# Nanobody substitutions against the ribosome assembly RNA-binding protein YhbY

Target, YhbY from Acanthopleuribacteraceae: MEAMKVTPKQRRFLKAQSHHLKPLIQLGKEGPSAGFLRQLEEQINAHELIKVKVLGNCLAEKEEIEAAVGSVGVTVVQKIGHIYTFFRQREENSNFDLDE

Starting nanobody, numbered sequentially along the chain: QVQLQESGGGLVQAGGSLRLSCAASGNTSSIFLMGWYRQAPGKEREFVAGIFEGLTYYADSVKGRFTISRDNAKNTVYLQMNSLKPEDTAVYYCAAGTDDTPFDYWGQGTQVTVSS

Predicted complex (target, then binder):
Amino acid sequence: MEAMKVTPKQRRFLKAQSHHLKPLIQLGKEGPSAGFLRQLEEQINAHELIKVKVLGNCLAEKEEIEAAVGSVGVTVVQKIGHIYTFFRQREENSNFDLDE
Amino acid sequence: QVQLQESGGGLVQAGGSLRLSCAASGNTSSIFLMGWYRQAPGKEREFVAGIFEGLTYYADSVKGRFTISRDNAKNTVYLQMNSLKPEDTAVYYCAAGTDDTPFDYWGQGTQVTVSS
Repeated sequence: MEAMKVTPKQRRFLKAQSHHLKPLIQLGKEGPSAGFLRQLEEQINAHELIKVKVLGNCLAEKEEIEAAVGSVGVTVVQKIGHIYTFFRQREENSNFDLDE
Repeated sequence: QVQLQESGGGLVQAGGSLRLSCAASGNTSSIFLMGWYRQAPGKEREFVAGIFEGLTYYADSVKGRFTISRDNAKNTVYLQMNSLKPEDTAVYYCAAGTDDTPFDYWGQGTQVTVSS
């Protein structure tokens, strides 16, 4: 599954909608493991737009993290400090209408 | 500064409809995002719907029943609420913001009460 490409307008909207969100998942010392990706898929399917906090004990590099989430079709909306904002739109019953 | 004023709240029977309005005034040229939140007694304020240039987002609890729309010429956002349920009873707040401070401006709220 390939991550959705988002336009600049869509990215602006997603960033703005994410402002009030708190991180649902922490990414710790085991990095982007299979367990992390399973938890990520559960939460992103439930919420579509989520935040994940990268803990100080996580040794995975940015490129490794982003490749891992991309492998399950998740788009990186932004990263501010240690917080990622991730997005994956459900194919059915999405709460977002992103048609330009 | 931006000021937001909600209107259209009231008492309605379950299954009924209401249309909320929110007019923005003041320095409105910087507003991109507008939306609705609600707060039921004893609960935290929760997101309902947001809109930016035709892009929309809805909370799960209202998807398919509520429709957000915006009239940019009037700097007004609307929330059409259909198939109302008692659990929709809350104070509904209009919110607005910019890219830098999304949802930084808030109205005083309008009460919606849905009776069974």

All structures here are computed, so every effect on binding is a prediction rather than a measurement.

## Leucine 55 to isoleucine

Changing leucine 55 to isoleucine in CDR2 puts the variant far behind in the prediction. Leu55 rests against target Lys9, Gln10, Phe13 and Leu98, whereas the variant has no reliable modeled placement. The two side chains are similarly hydrophobic, so branching next to the backbone may fit poorly here. The starting nanobody remains the working design.

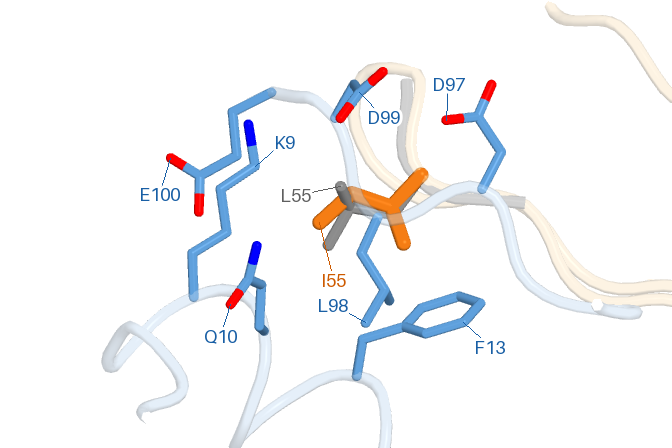
Leucine 55 to isoleucine, with the old side chain gray, the new one orange, and target residues including Phe13 and Leu98 blue. Here and below, any dashes link polar atoms that lie close in one sampled model; a bond that most other predictions lack is treated as absent in the text.

## Leucine 55 to arginine, aspartate 99 to glutamate

Leucine 55 to arginine, paired with aspartate 99 to glutamate in CDR3, comes out far behind. The working design has Leu55's packing and a salt bridge from binder Asp99 to target Arg12. The variant yields no trustworthy complex, and the two effects cannot be separated.

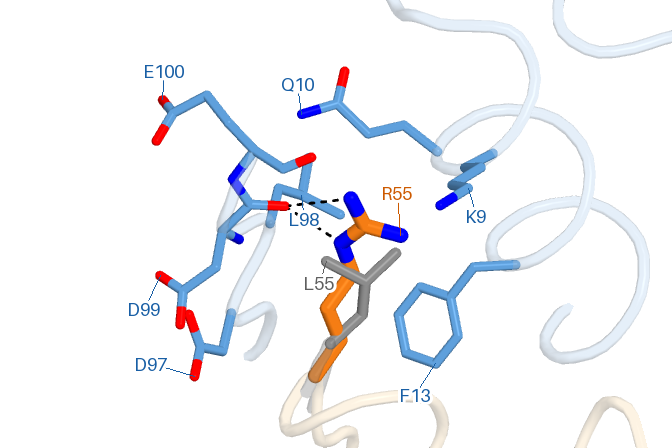
Leucine 55 to arginine near target Lys9, Phe13 and Leu98.

## Leucine 55 to asparagine

The prediction drops sharply with leucine 55 to asparagine. Asn55 still meets target Phe13 and Leu98, and both contacts target Asp99 and hydrogen-bonds to its backbone. However, it leaves target Lys9 and Gln10, and binder Glu53 loses its backbone hydrogen bond to Lys9. The polar contact apparently cannot replace nonpolar packing against the helix.

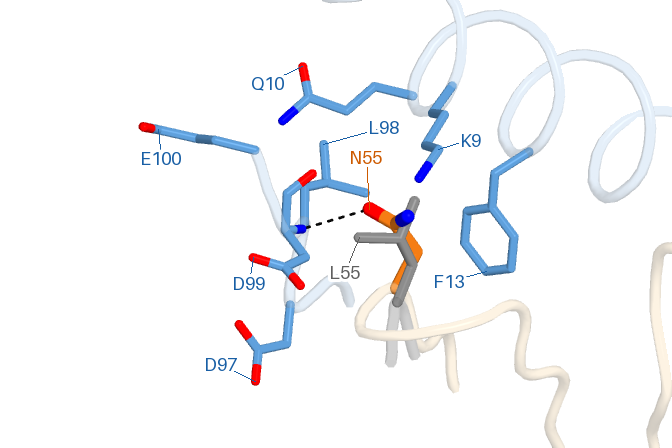
Leucine 55 to asparagine beside target Phe13, Leu98 and Asp99.

## Tyrosine 57 to isoleucine

Tyrosine 57 to isoleucine in CDR2 comes out about level and is not kept. Ile57 retains tyrosine's contacts with target Phe13, Gln17 and Phe96 but gives up Asn95, suggesting that an aromatic ring is dispensable here.

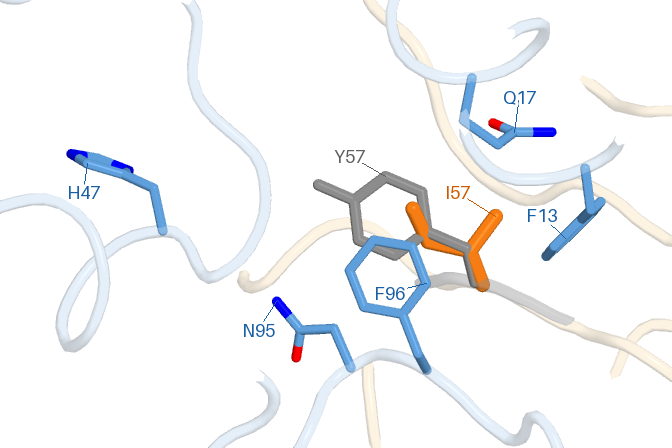
Tyrosine 57 to isoleucine among target Phe13, Gln17, Asn95 and Phe96.

## Threonine 56 to aspartate

With threonine 56 to aspartate in CDR2, the variant falls behind. The backbone-to-backbone hydrogen bond with target Asp97 survives, but two negative side chains now sit close together. Repulsion may contribute, as may the loss of threonine's branched shape, which suits an extended backbone.

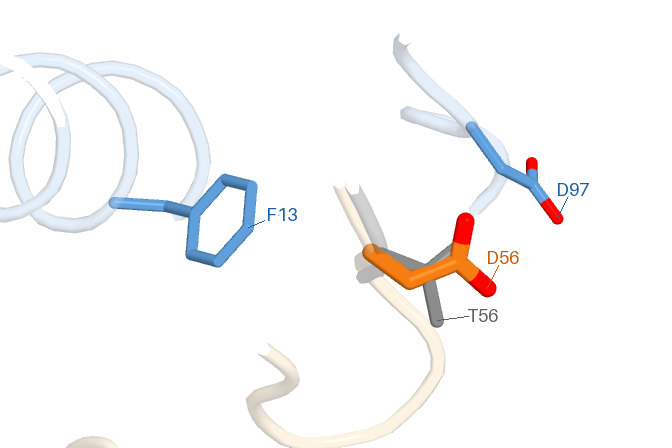
Threonine 56 to aspartate with target Phe13 and Asp97.

## Leucine 55 to glutamine

Leucine 55 to glutamine trails the working design by a wide margin, and its position on the target is uncertain. A polar amide is probably a poor replacement for the hydrocarbon that lies against target Phe13 and Leu98.

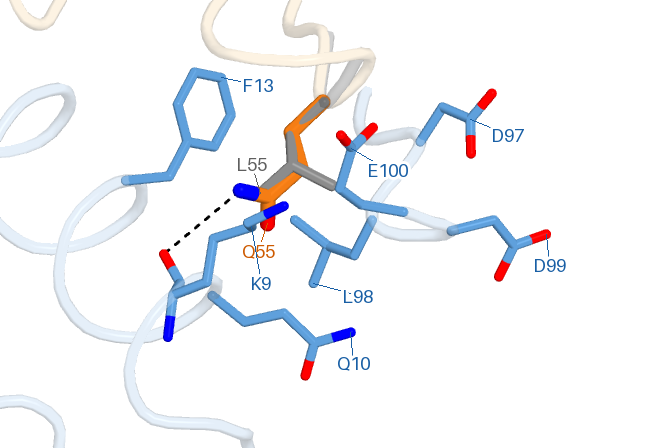
Leucine 55 to glutamine near target Gln10, Phe13 and Leu98.

## Leucine 55 to glutamate, aspartate 99 to asparagine

Combining leucine 55 to glutamate with aspartate 99 to asparagine leaves the variant far behind. No dependable complex emerges. The first substitution puts a charge where leucine meets target Phe13 and Leu98, and the second removes the charge that pairs with target Arg12. Either could be costly.

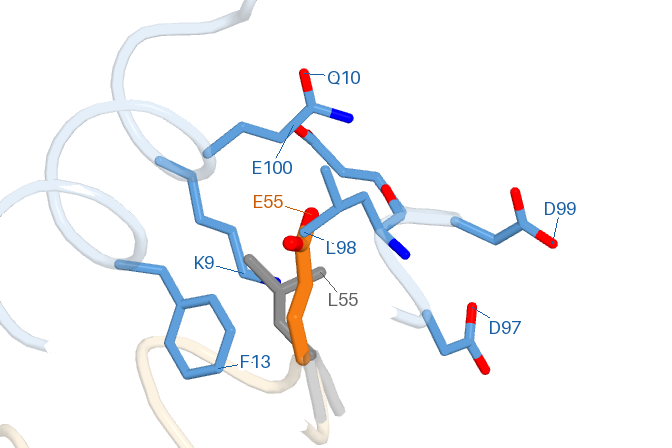
Leucine 55 to glutamate, overlaid on the earlier design's pose, near target Phe13 and Leu98.

## Phenylalanine 52 to methionine

Phenylalanine 52 to methionine in CDR2 comes out ahead in the prediction and enters the working design. Met52 lies against target Lys9 and Phe13, just as the ring does, while binder Lys63 in the framework gains a hydrogen bond to the backbone of target Asn93. A flexible side chain may settle better here, though its unchanged partners do not explain the gain.

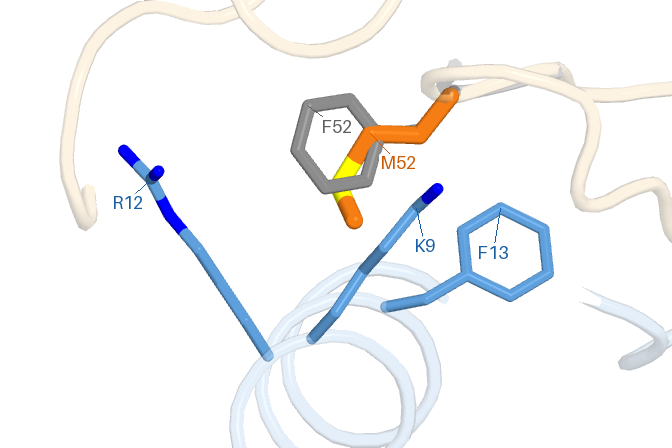
Phenylalanine 52 to methionine beside target Lys9, Arg12 and Phe13.

## Isoleucine 51 to leucine

The prediction hardly moves with isoleucine 51 to leucine in CDR2. Either residue only grazes target Phe13, so the change in branching probably matters little to the interface. Ile51 stays.

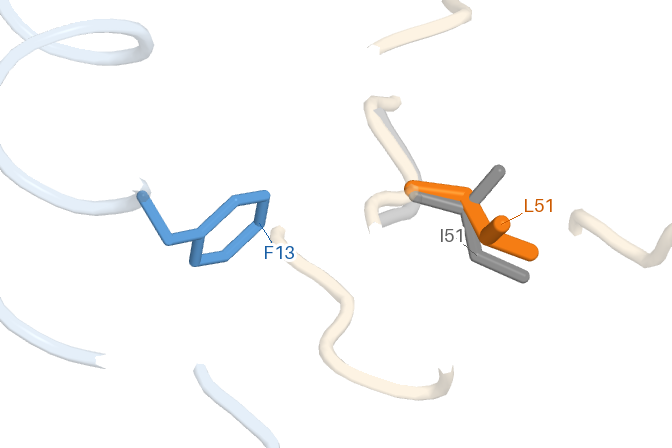
Isoleucine 51 to leucine with target Phe13.

## Leucine 55 to arginine

On its own, leucine 55 to arginine lands far behind. Leu55 in the working design touches target Lys9, Gln10, Phe13, Leu98 and Glu100, but the variant cannot be placed with confidence. Arginine alone is thus enough for a large setback, plausibly because its long, charged side chain suits this nonpolar packing poorly.

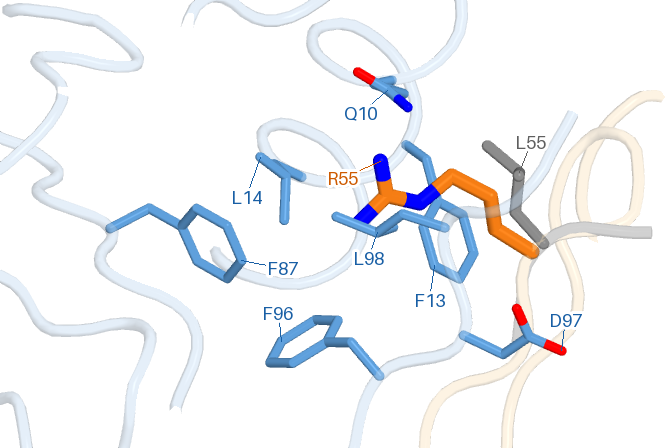
Leucine 55 to arginine, overlaid on the earlier design's pose, among target Phe13, Leu14, Phe87 and Phe96.

## Glycine 54 to alanine

Glycine 54 to alanine in CDR2 finishes roughly even and is not adopted. Gly54 brushes target Asp97, and alanine adds only a glancing contact with target Asp99. The methyl group seems to be tolerated without finding much to pack against.

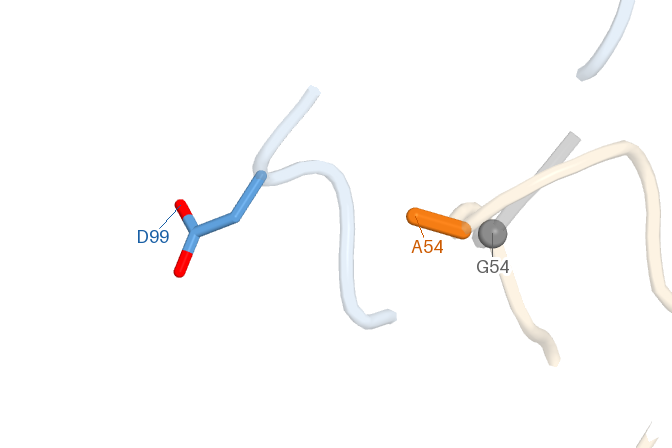
Glycine 54 to alanine near target Asp99.

## Methionine 52 to tryptophan, tyrosine 57 to histidine

Together, methionine 52 to tryptophan and tyrosine 57 to histidine move the variant ahead, and both are carried forward. Trp52 keeps target Lys9 and Phe13 and also reaches Arg12. His57 preserves the packing against target Phe13, Gln17, Asn95 and Phe96 and adds a hydrogen bond to Gln17.

Meanwhile, binder Leu55 loses touch with target Gln10, and binder Lys63 loses its bond to target Asn93. The broader ring, the new hydrogen bond or both may outweigh these losses.

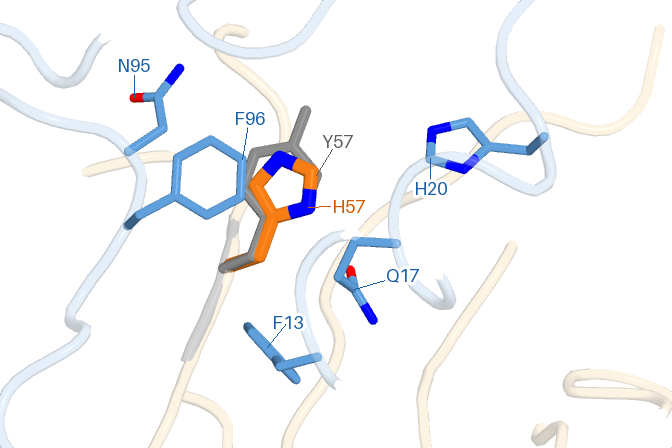
Tyrosine 57 to histidine among target Phe13, Gln17, Asn95 and Phe96.

## Tryptophan 52 to phenylalanine, leucine 55 to arginine

The variant carrying tryptophan 52 to phenylalanine and leucine 55 to arginine drops far behind. Both replaced residues cover target Lys9 and Phe13, and no convincing bound arrangement remains. Arginine's earlier result makes it the likelier cause, although the smaller ring may contribute.

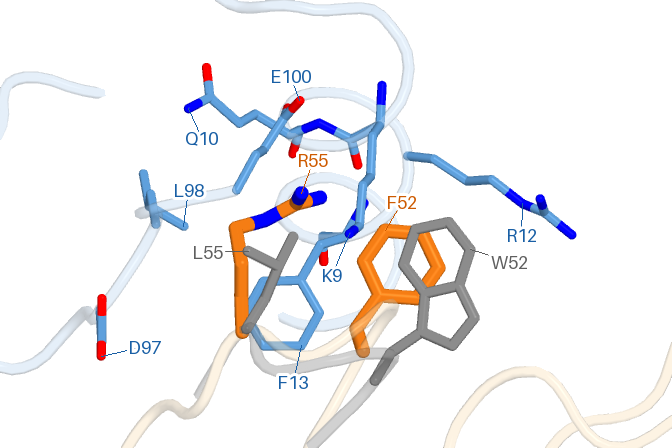
Tryptophan 52 to phenylalanine and leucine 55 to arginine, overlaid on the earlier design's pose, near target Lys9, Arg12, Phe13 and Leu98.

## Histidine 57 to valine, aspartate 99 to tyrosine

Histidine 57 to valine with aspartate 99 to tyrosine comes out behind in the prediction. Val57 still touches target Phe13, Gln17 and Phe96, but loses Asn95 and the hydrogen bond to Gln17. Binder Tyr99 leans on target Arg12 in place of the salt bridge. Either lost polar interaction could account for the decline.

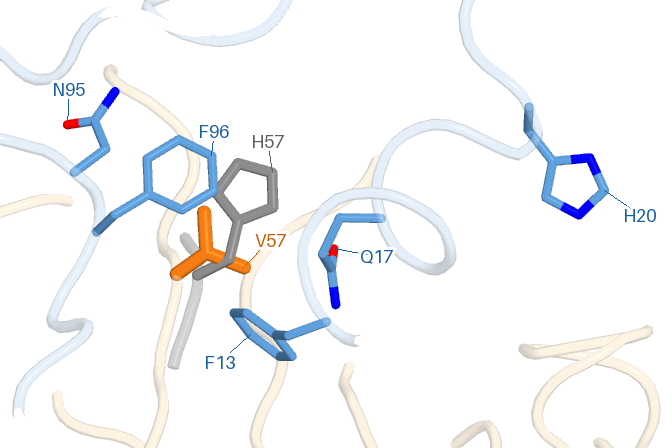
Histidine 57 to valine beside target Phe13, Gln17 and Phe96.

## Tryptophan 52 to tyrosine

Tryptophan 52 to tyrosine roughly ties with the working design, which keeps Trp52. Tyrosine likewise covers target Lys9, Arg12 and Phe13 and adds a hydrogen bond to Arg12, while binder Leu55 regains target Gln10. These additions may simply offset the smaller ring.

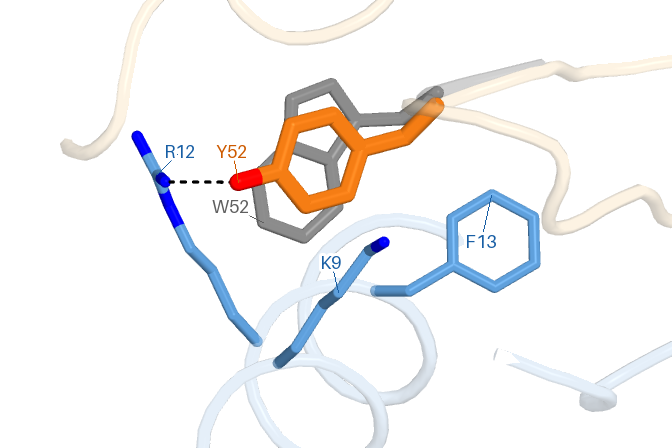
Tryptophan 52 to tyrosine with target Lys9, Arg12 and Phe13.

## Threonine 56 to tyrosine

Changing threonine 56 to tyrosine sets the variant back. The backbone hydrogen bond with target Asp97 persists and tyrosine adds packing against that residue, so the contacts do not explain the loss. Since aspartate also falls behind, threonine may help shape this stretch of backbone.

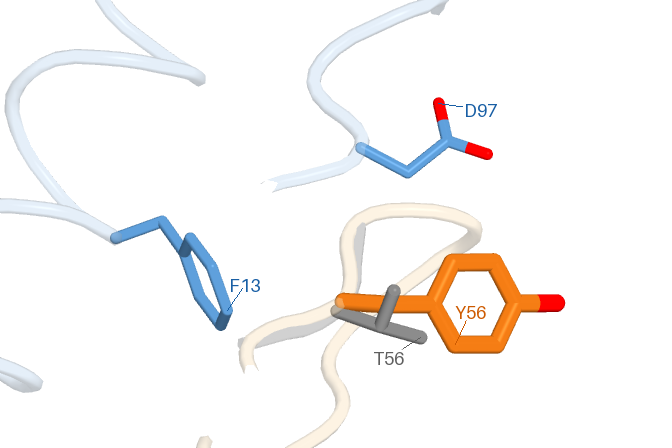
Threonine 56 to tyrosine near target Phe13 and Asp97.

## Phenylalanine 32 to tryptophan

In CDR1, phenylalanine 32 to tryptophan pulls ahead and joins the working design. Phe32 contacts target Arg12 and Ala16, and the larger indole extends to Phe13 as well. Binder Asp99 trades its salt bridge with target Arg12 for a backbone hydrogen bond. Wider coverage of the helix plausibly explains the gain.

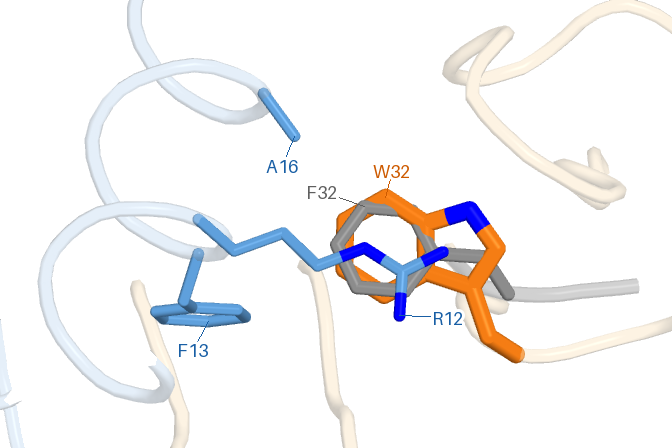
Phenylalanine 32 to tryptophan beside target Arg12, Phe13 and Ala16.

## Tyrosine 58 to phenylalanine

Tyrosine 58 to phenylalanine in CDR2 leaves the prediction about where it is, and Tyr58 stays. Both residues hydrogen-bond to target Asn95 backbone to backbone, which probably explains why the hydroxyl makes little difference.

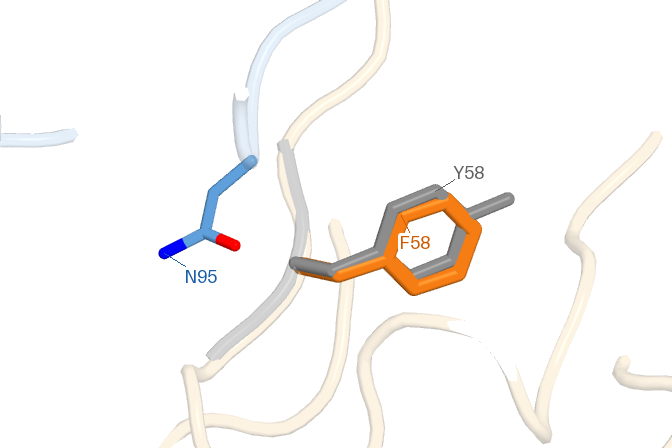
Tyrosine 58 to phenylalanine with target Asn95.

## Leucine 55 to methionine

Leucine 55 to methionine comes out about level and is not carried forward. Met55 keeps target Lys9, Phe13 and Leu98 and adds Gln10 and Glu100, while binder Glu53 loses its backbone hydrogen bond to Lys9. Like leucine, methionine is nonpolar and unbranched next to the backbone, which may be what this site requires.

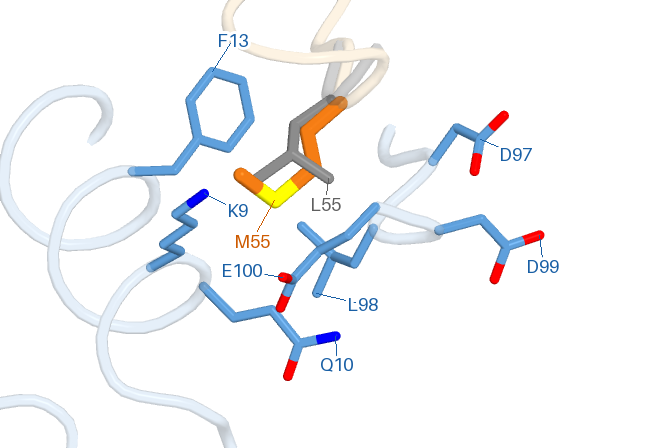
Leucine 55 to methionine among target Lys9, Gln10, Phe13, Leu98 and Glu100.

## The final design

The best design overall combines phenylalanine 32 to tryptophan, phenylalanine 52 to tryptophan and tyrosine 57 to histidine. It comes out far ahead of the starting nanobody in the prediction, with a confidently modeled interface.

Final sequence: QVQLQESGGGLVQAGGSLRLSCAASGNTSSIWLMGWYRQAPGKEREFVAGIWEGLTHYADSVKGRFTISRDNAKNTVYLQMNSLKPEDTAVYYCAAGTDDTPFDYWGQGTQVTVSS

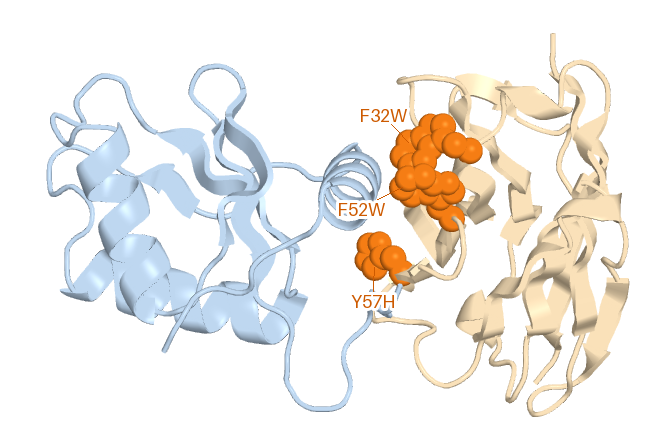
The whole final complex, with the target pale blue, the binder pale orange and side chains that differ from the start as orange spheres.

## What YhbY wants from a binder

The predictions favor surrounding target Phe13 and its helix neighbors with binder residues 32, 33, 52, 55 and 57. They prefer tryptophan to phenylalanine at 32, and accept tryptophan or tyrosine at 52. Histidine at 57 offers a hydrogen bond to target Gln17, although it comes out ahead only in a pairing with Trp52 and is never tested alone. Position 55 calls for leucine or methionine.

Binder residues 56 and 58 hold the target loop at Asp97 and Asn95 through their backbones, with threonine favored at 56 and either tyrosine or phenylalanine at 58. The predictions argue most strongly against isoleucine, amide or charged side chains at 55. They also disfavor aspartate or tyrosine at 56, and valine at 57 combined with tyrosine at 99.